# A nanobody against a DjlA N-terminal domain protein

This site posed a problem of mixed chemistry: a largely nonpolar helical surface, rich in alanine and methionine, lay beside a cluster of acidic side chains. The target was a co-chaperone DjlA N-terminal domain-containing protein from Oscillatoriales, and the binder a 113-residue nanobody. Nothing was measured; all structures and effects came from a structure prediction model.

Target sequence: MSRSSIVQKAKKGMIYWAIKACSADAEYNNQEKAAVRKMAGLMGVSEQIVEEIEAVIIEEQKLKEKRNALVYDSTVLWE

Starting nanobody, numbered sequentially rather than by an antibody scheme: DVQLQASGGGSVQAGGSLRLSCVASQNLSSFFTIGWYRQVPGSQRERVALILFTVALPAGSVEGRFTISRDNAKNSIYLQMNNLKPEDSAVYYCRAAGFAPYWGQGTQVTVSS

Predicted complex (target, then binder):
């Protein structure tokens, strides 16, 4: 794996955790979306990549809600 | 791993102020997402304020009364809480994220009317 590929994965990971921080307890609003995009721009992460990460997080939330409806709850509160 | 130690909680009358501190065991400069959250028993943790890179994002629920800051030289994250209300009573947790999230153990804030 090239150095450039490793650095890009790290940057994407940081964007992922930034969005998760915004969306943990409340809907991810437009002010927060703009802040994430400012961060991504400073890091050289494209708008397309940000949108892909946002889509992943939406699917994660759907799966978490489905799991909770089936099996009471998880003791994992935050990631 | 990174350890976060939160402190500065306590009891205060409504209208009062508190300053929470969170000290990291490692350099915070690589953590581009830092924040404070709070939790009342029986409820999920609620976001209070974040810094994403250089952008401060306080939650609307605190109505501009709280200010998050960081001091990288002291490896510290702060929450200045002004004009406290009984509704602000909770355990407050600091969080820092880079490649993974880390949580502090929490500090209790109790606001009496």
């Amino acid at each position: 794996m090239s150095r450039s590929s490793i650095v890009q994965k790290a940057k994407k990971g940081m964007i992922y955790w930034a969005i998760k921080a915004c969306s943990a307890d409340a809907e991810y609003n437009n002010q927060e979306k703009a802040a994430v995009r400012k961060m991504a721009g400073l890091m050289g992460v494209s708008e397309q990549i940000v949108e892909e990460i946002e889509a992943v997080i939406i699917e994660e939330q759907k799966l978490k809600e489905k799991r909770n409806a089936l099996v009471y709850d998880s003791t994992v509160l935050w990631e | 791993d990174v350890q976060l130690q939160a402190s500065g909680g306590g009891s205060v009358q409504a209208g009062g102020s508190l300053r929470l501190s969170c000290v990291a065991s490692q350099n915070l400069s690589s953590f581009f997402t830092i924040g404070w959250y709070r939790q009342v028993p029986g409820s999920q943790r609620e976001r209070v304020a974040l810094i994403l890179f250089t952008v401060a994002l306080p939650a609307g629920s605190v109505e501009g009364r709280f200010t998050i800051s960081r001091d990288n030289a002291k490896n510290s994250i702060y929450l200045q809480m002004n004009n406290l209300k009984p509704e602000d009573s909770a355990v407050y947790y600091c969080r820092a994220a880079g490649f993974a999230p880390y949580w502090g153990q929490g500090t209790q804030v109790t606001v009496s009317s």

Each step mutated the parent sequence, meaning the best design so far. Mutations always refer to the binder.

## CDR1 and the CDR3 edge

Following T33V+I34L+P101D, the complex showed improved predicted binding, and this became the parent sequence. In CDR1, Val33 kept threonine's contact with target Ala18 and added Ala21, plausibly because an all-hydrocarbon side chain suited these alanines. Position 34 made no steady contact either way, and Asp101 in CDR3 gave up proline's contact with target Trp17.

The pose also shifted. Binder Phe32 reached target Trp17 and binder Phe53 reached Ala18, while framework Tyr37 and Arg47 lost hydrogen bonds. No single mutation could be credited.

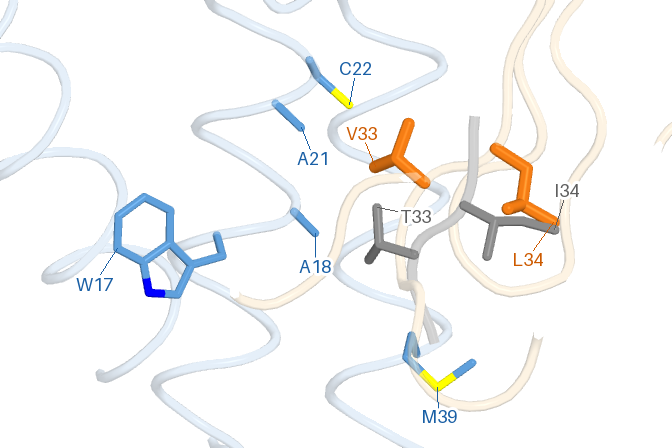
T33V and I34L near target Trp17, Ala18, Ala21 and Cys22, with old side chains gray, new ones orange and target residues blue. Each close-up shows one of several predicted models, with close polar atoms joined by dashes; some don't hold up in repeat predictions, and the text doesn't count them.

## CDR2 and its neighbors

The next step examined V55Q+L57I. Predicted binding was enhanced, and both CDR2 mutations were carried forward. Gln55 lay against target Ala35 as valine had, and Ile57 against Gln31 and Glu32 as leucine had. The new contact was between binder Phe53 and target Val36, so the loop may have settled more snugly.

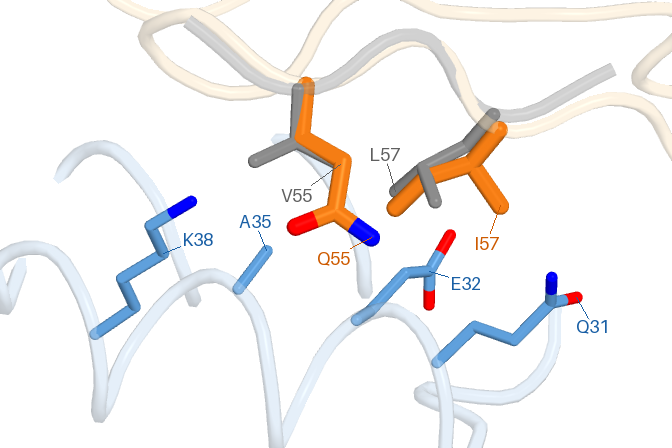
L57I and V55Q with target Gln31, Glu32, Ala35 and Lys38.

Against the parent sequence, F32I+L50K+I57N was computed to be far worse. Lys50 formed salt bridges with target Asp25 and Glu32, where leucine had only grazed Cys22 and Glu32. However, Ile32 lost phenylalanine's contact with target Met14, Asn57 only brushed Gln31 and Glu32, and binder Phe53 left target Ile15. The lost packing may have outweighed the new charge pairs.

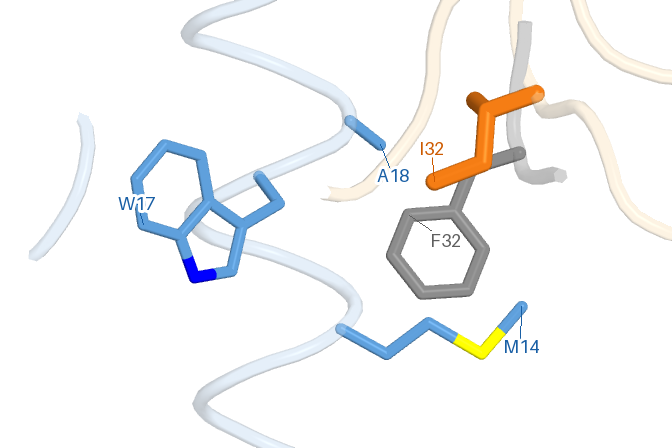
F32I beside target Met14, Trp17 and Ala18.

After F53K+F99Y, the binder was predicted to bind far more loosely, and the model could not place it reliably. Phe53 had rested among target Ile15, Ala18, Val36 and Met39, and Phe99 in CDR3 against Trp17. Burying a lysine charge in that nonpolar pocket would be costly, which made F53K the likelier cause.

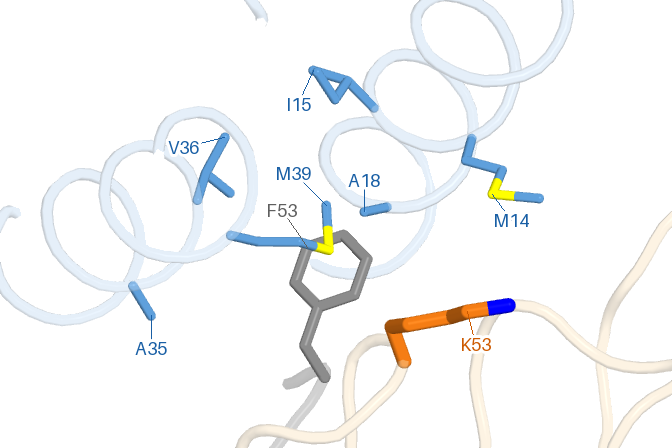
F53K among target Ile15, Ala18, Val36 and Met39.

The interface after L50K+F99Y was predicted to be more stable, giving a new parent sequence. Replacing a leucine that made little contact, Lys50 paired with target Asp25 and Glu32 and hydrogen-bonded to the Glu27 backbone. Binder Arg47 switched its salt bridge from Glu32 to Glu27, and Tyr37 gained a hydrogen bond to Asp25. Tyr99 kept the Trp17 contact.

Charge complementarity was a plausible explanation, although neither mutation was tried alone. Both had appeared in rejected variants, which suggested that their companions had caused those losses.

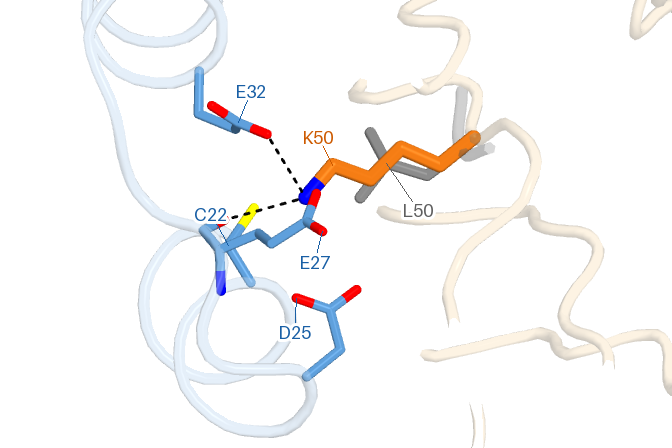
L50K with target Cys22, Asp25, Glu27 and Glu32.

With L52I+Y99T in place, the binder was expected to bind the target worse. Ile52 in CDR2 met target Cys22, Glu32 and Ala35 as leucine had, and Thr99 still touched Trp17, but binder Phe53 lost Val36. Branching nearer the backbone may have nudged CDR2, or threonine may have covered the tryptophan less well than a ring.

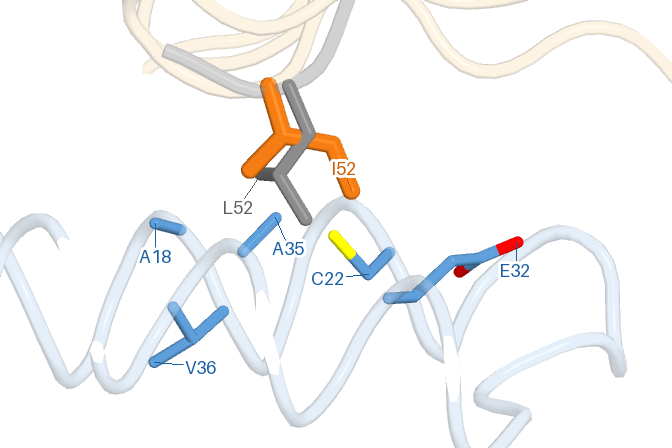
L52I beside target Cys22, Glu32 and Ala35.

Following I57M+G98L, the modelled complex showed impaired binding. Met57 retained target Gln31 and Glu32, and Leu98 in CDR3, like glycine, scarcely reached Trp17. Binder Gln55 lost its contact with target Ala35, but otherwise the contacts explained little.

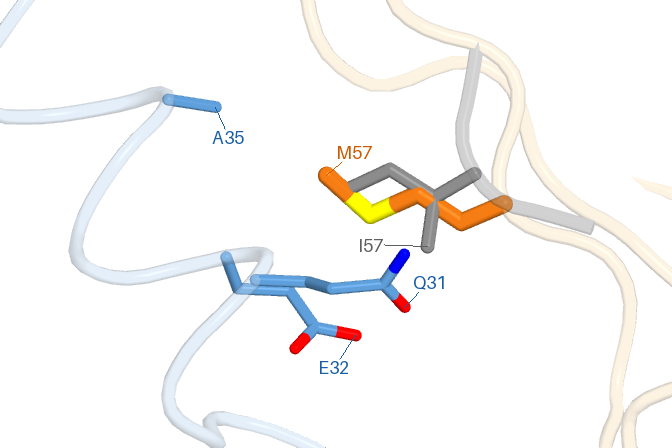
I57M with target Gln31, Glu32 and Ala35.

Next came K50L+F53W+I57T. Predicted binding was greatly diminished, with no dependable placement of the binder. The step removed the Lys50 salt bridges and put a smaller, more polar residue at 57. Tryptophan may also have been too bulky for the pocket that held Phe53.

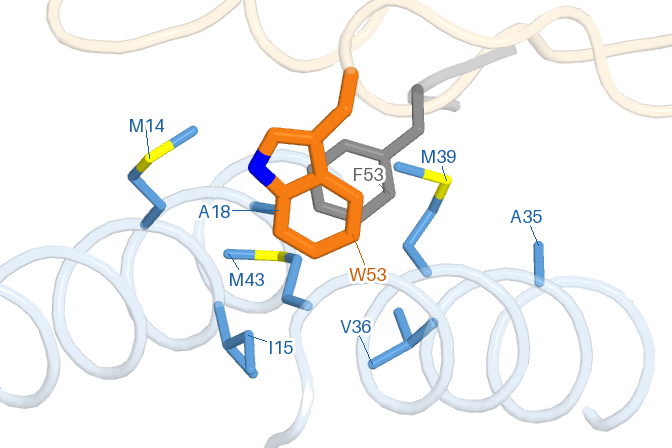
F53W among target Ile15, Ala18, Val36, Met39 and Met43.

## CDR3 and CDR2 together

Compared with the parent sequence, I57L+R95I came out far worse in the prediction. Leu57 kept isoleucine's partners. Arg95 in CDR3 had formed a salt bridge with target Asp25 and a hydrogen bond to the Ala21 backbone, whereas Ile95 made no lasting contact. Losing that polar anchor was the more probable cause.

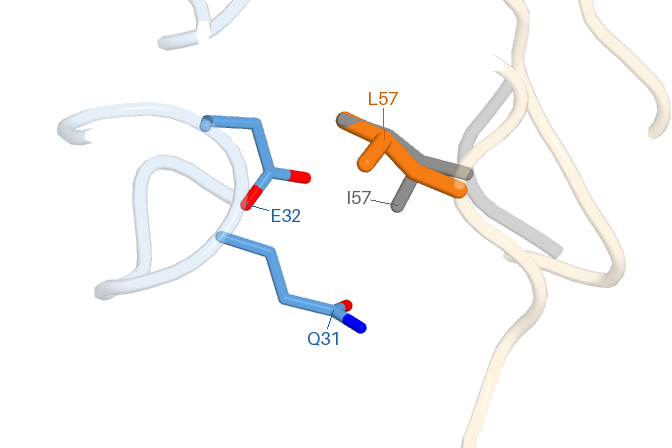
I57L against target Gln31 and Glu32.

After F53S+A97L, the binder's computed hold on the target was much looser, and its position was uncertain. Serine was presumably too small and polar to fill the Phe53 pocket. Ala97 in CDR3 had only skimmed target Ala21, and whether leucine fitted there remained unclear.

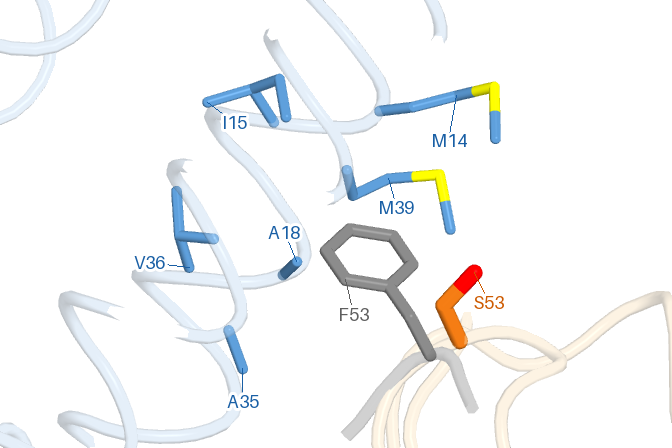
F53S laid onto the parent's pose, near target Ile15, Ala18, Val36 and Met39.

The interface after I57E+R95Y+Y99W was predicted to be far less stable, and no trustworthy arrangement emerged. Glu57 put a negative charge where isoleucine had touched target Glu32, while Tyr95 could not form a salt bridge with Asp25. Both plausibly worked against the acidic cluster, obscuring any effect of the larger ring at 99.

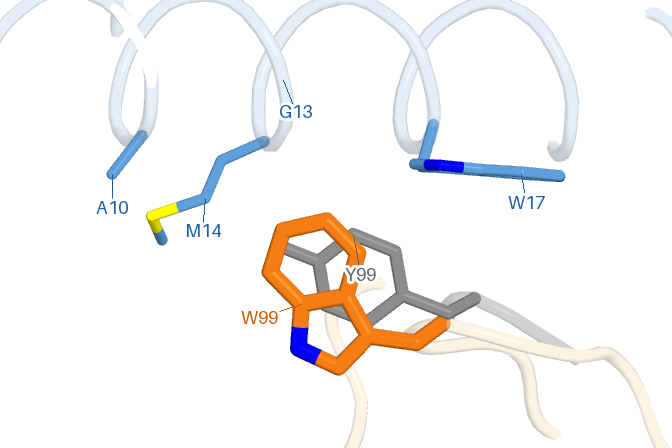
Y99W near target Ala10, Gly13, Met14 and Trp17.

With K50H+I57D+R95W in place, the binder was expected to bind far worse, and the model again settled on no clear pose. Histidine is shorter than lysine and mostly neutral, and tryptophan is uncharged, so both salt-bridge partners of target Asp25 were gone. Asp57 probably added repulsion near Glu32.

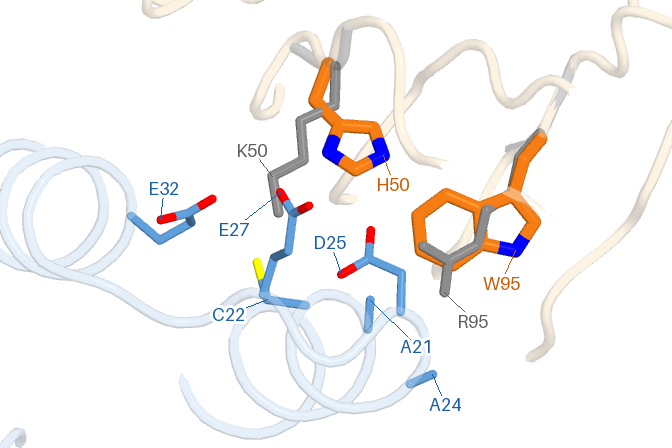
K50H and R95W laid onto the parent's pose, near target Ala21, Asp25, Glu27 and Glu32.

## The acidic cluster and the nonpolar face

Following F32A+K50R, the complex showed severely impaired predicted binding. Arg50 preserved the salt bridges to target Asp25 and Glu32, though not the hydrogen bond to the Glu27 backbone. Ala32 kept only target Ala18, giving up Met14 and Trp17. Keeping the charge was evidently not enough, and the missing aromatic ring may have accounted for much of the loss.

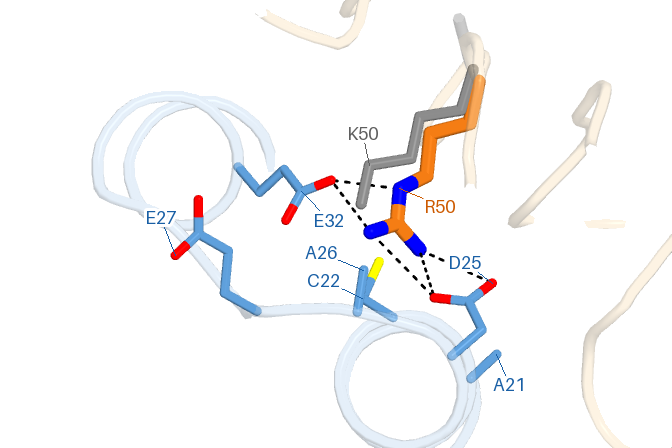
K50R with target Cys22, Asp25, Glu27 and Glu32.

The following step examined K50L+F53G. Computed binding was sharply diminished, and the binder could not be docked with confidence. Leucine could not pair with the target's acids and glycine left nothing to fill the pocket, so both regions presumably suffered.

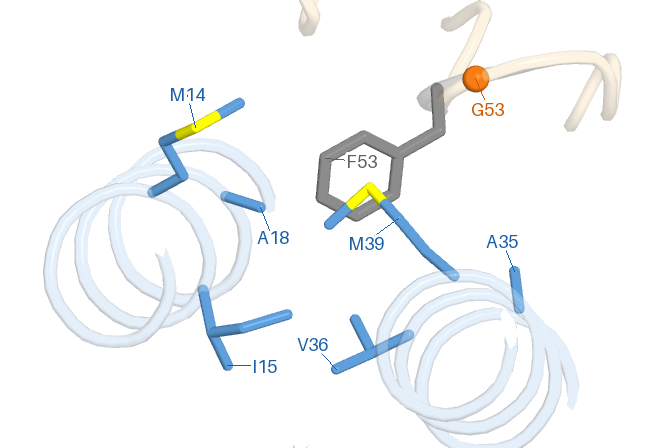
F53G near target Ile15, Ala18, Val36 and Met39.

Against the parent sequence, F53S+I57L+A97T was modelled as far worse. Ser53 held none of phenylalanine's contacts. Leu57 traded target Glu32 for Ala35, and Thr97 pressed against Ala21, while binder Arg95 lost its bonds to Ala21 and Asp25. The vacated pocket and the disengaged arginine could each have contributed.

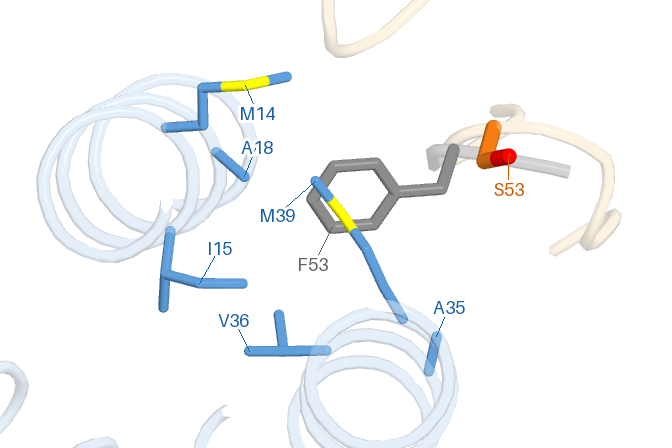
F53S with target Met14, Ile15, Ala18, Val36 and Met39.

After K50L+G98N, the binder was predicted to bind more loosely. Leu50 only grazed target Cys22 and Glu32, and binder Arg47 swung back from Glu27 to Glu32. Asn98 remained as marginal to Trp17 as glycine, which pointed to the lost lysine salt bridges as the main cost.

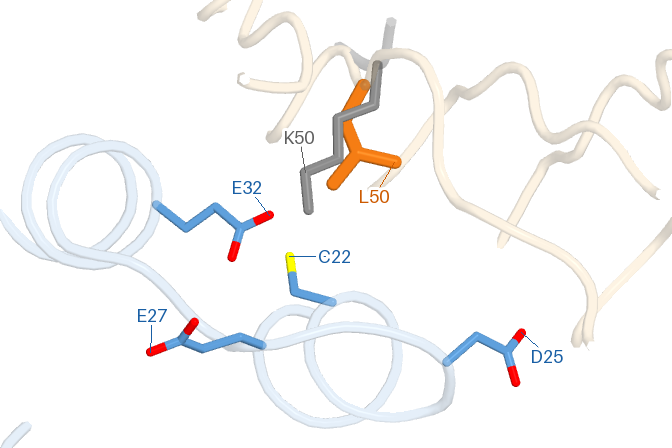
K50L beside target Cys22, Asp25, Glu27 and Glu32.

The interface after L52N+F53I was predicted to be much less stable, with no reliable binding geometry. Asn52 put a polar amide where leucine had fitted against target Cys22, Glu32 and Ala35. Ile53 stayed hydrophobic but may have lacked the reach of the phenyl ring.

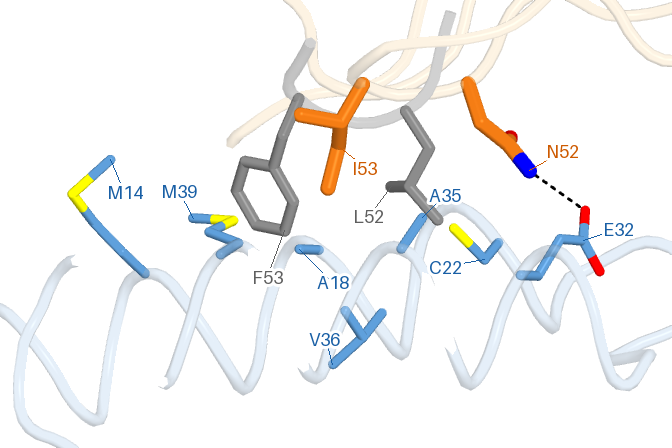
F53I and L52N near target Ala18, Cys22, Ala35, Val36 and Met39.

With F32W+K50N+Y99V in place, the binder was expected to bind worse. Trp32 kept target Met14 and Trp17 but lost Ala18, and Val99 still touched Trp17. Asn50 offered a hydrogen bond to target Glu32 in place of salt bridges, and binder Tyr37 let go of Asp25. A short, neutral amide seemed a poor substitute for lysine.

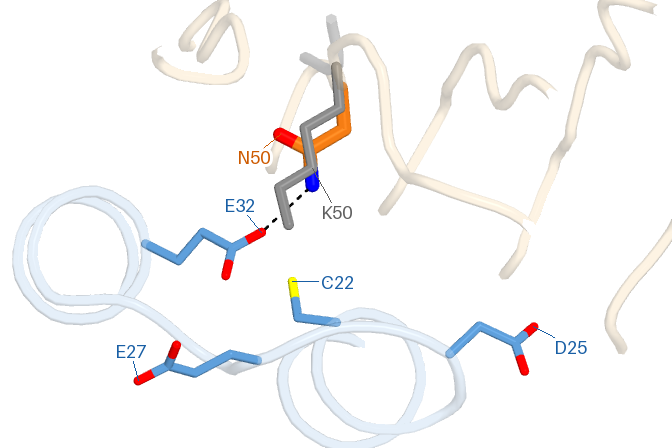
K50N with target Cys22, Asp25, Glu27 and Glu32.

## The whole interface

The best design overall carried T33V+I34L+L50K+V55Q+L57I+F99Y+P101D. Its predicted binding was far better than the starting design's, although the modelled interface was only moderately confident.

Final sequence: DVQLQASGGGSVQAGGSLRLSCVASQNLSSFFVLGWYRQVPGSQRERVAKILFTQAIPAGSVEGRFTISRDNAKNSIYLQMNNLKPEDSAVYYCRAAGYADYWGQGTQVTVSS

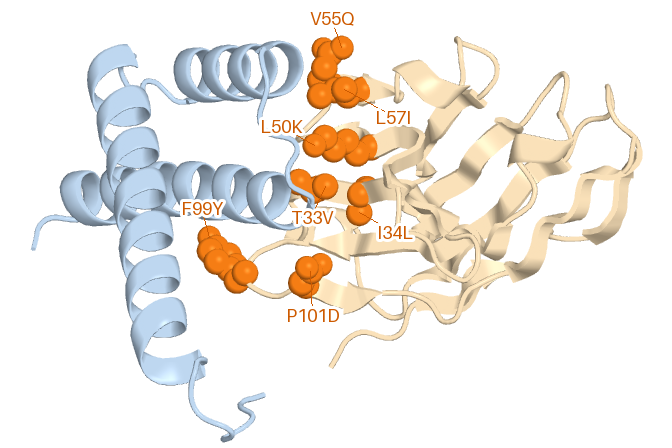
The final complex, with the target pale blue, the binder pale orange and side chains that differ from the start as orange spheres.

On the nonpolar face, the predictions favored binder Phe53 among target Ile15, Ala18, Val36 and Met39, and binder Phe32 across Met14, Trp17 and Ala18. Every variant replacing either ring fared worse, though always alongside other mutations. Val33, Leu52 and Ile57 supplied aliphatic packing around them, Gln55 touched target Ala35, and Tyr99 lay against target Trp17.

At the acidic cluster, the predictions favored long, positively charged side chains: binder Lys50 for target Asp25 and Glu32, Arg95 for Asp25, and Arg47 for Glu27, with Tyr37 hydrogen-bonding to Asp25. They argued against neutral residues at 50 or 95, acids at 57, a smaller side chain at 32, and anything smaller, bulkier or more polar than phenylalanine at 53.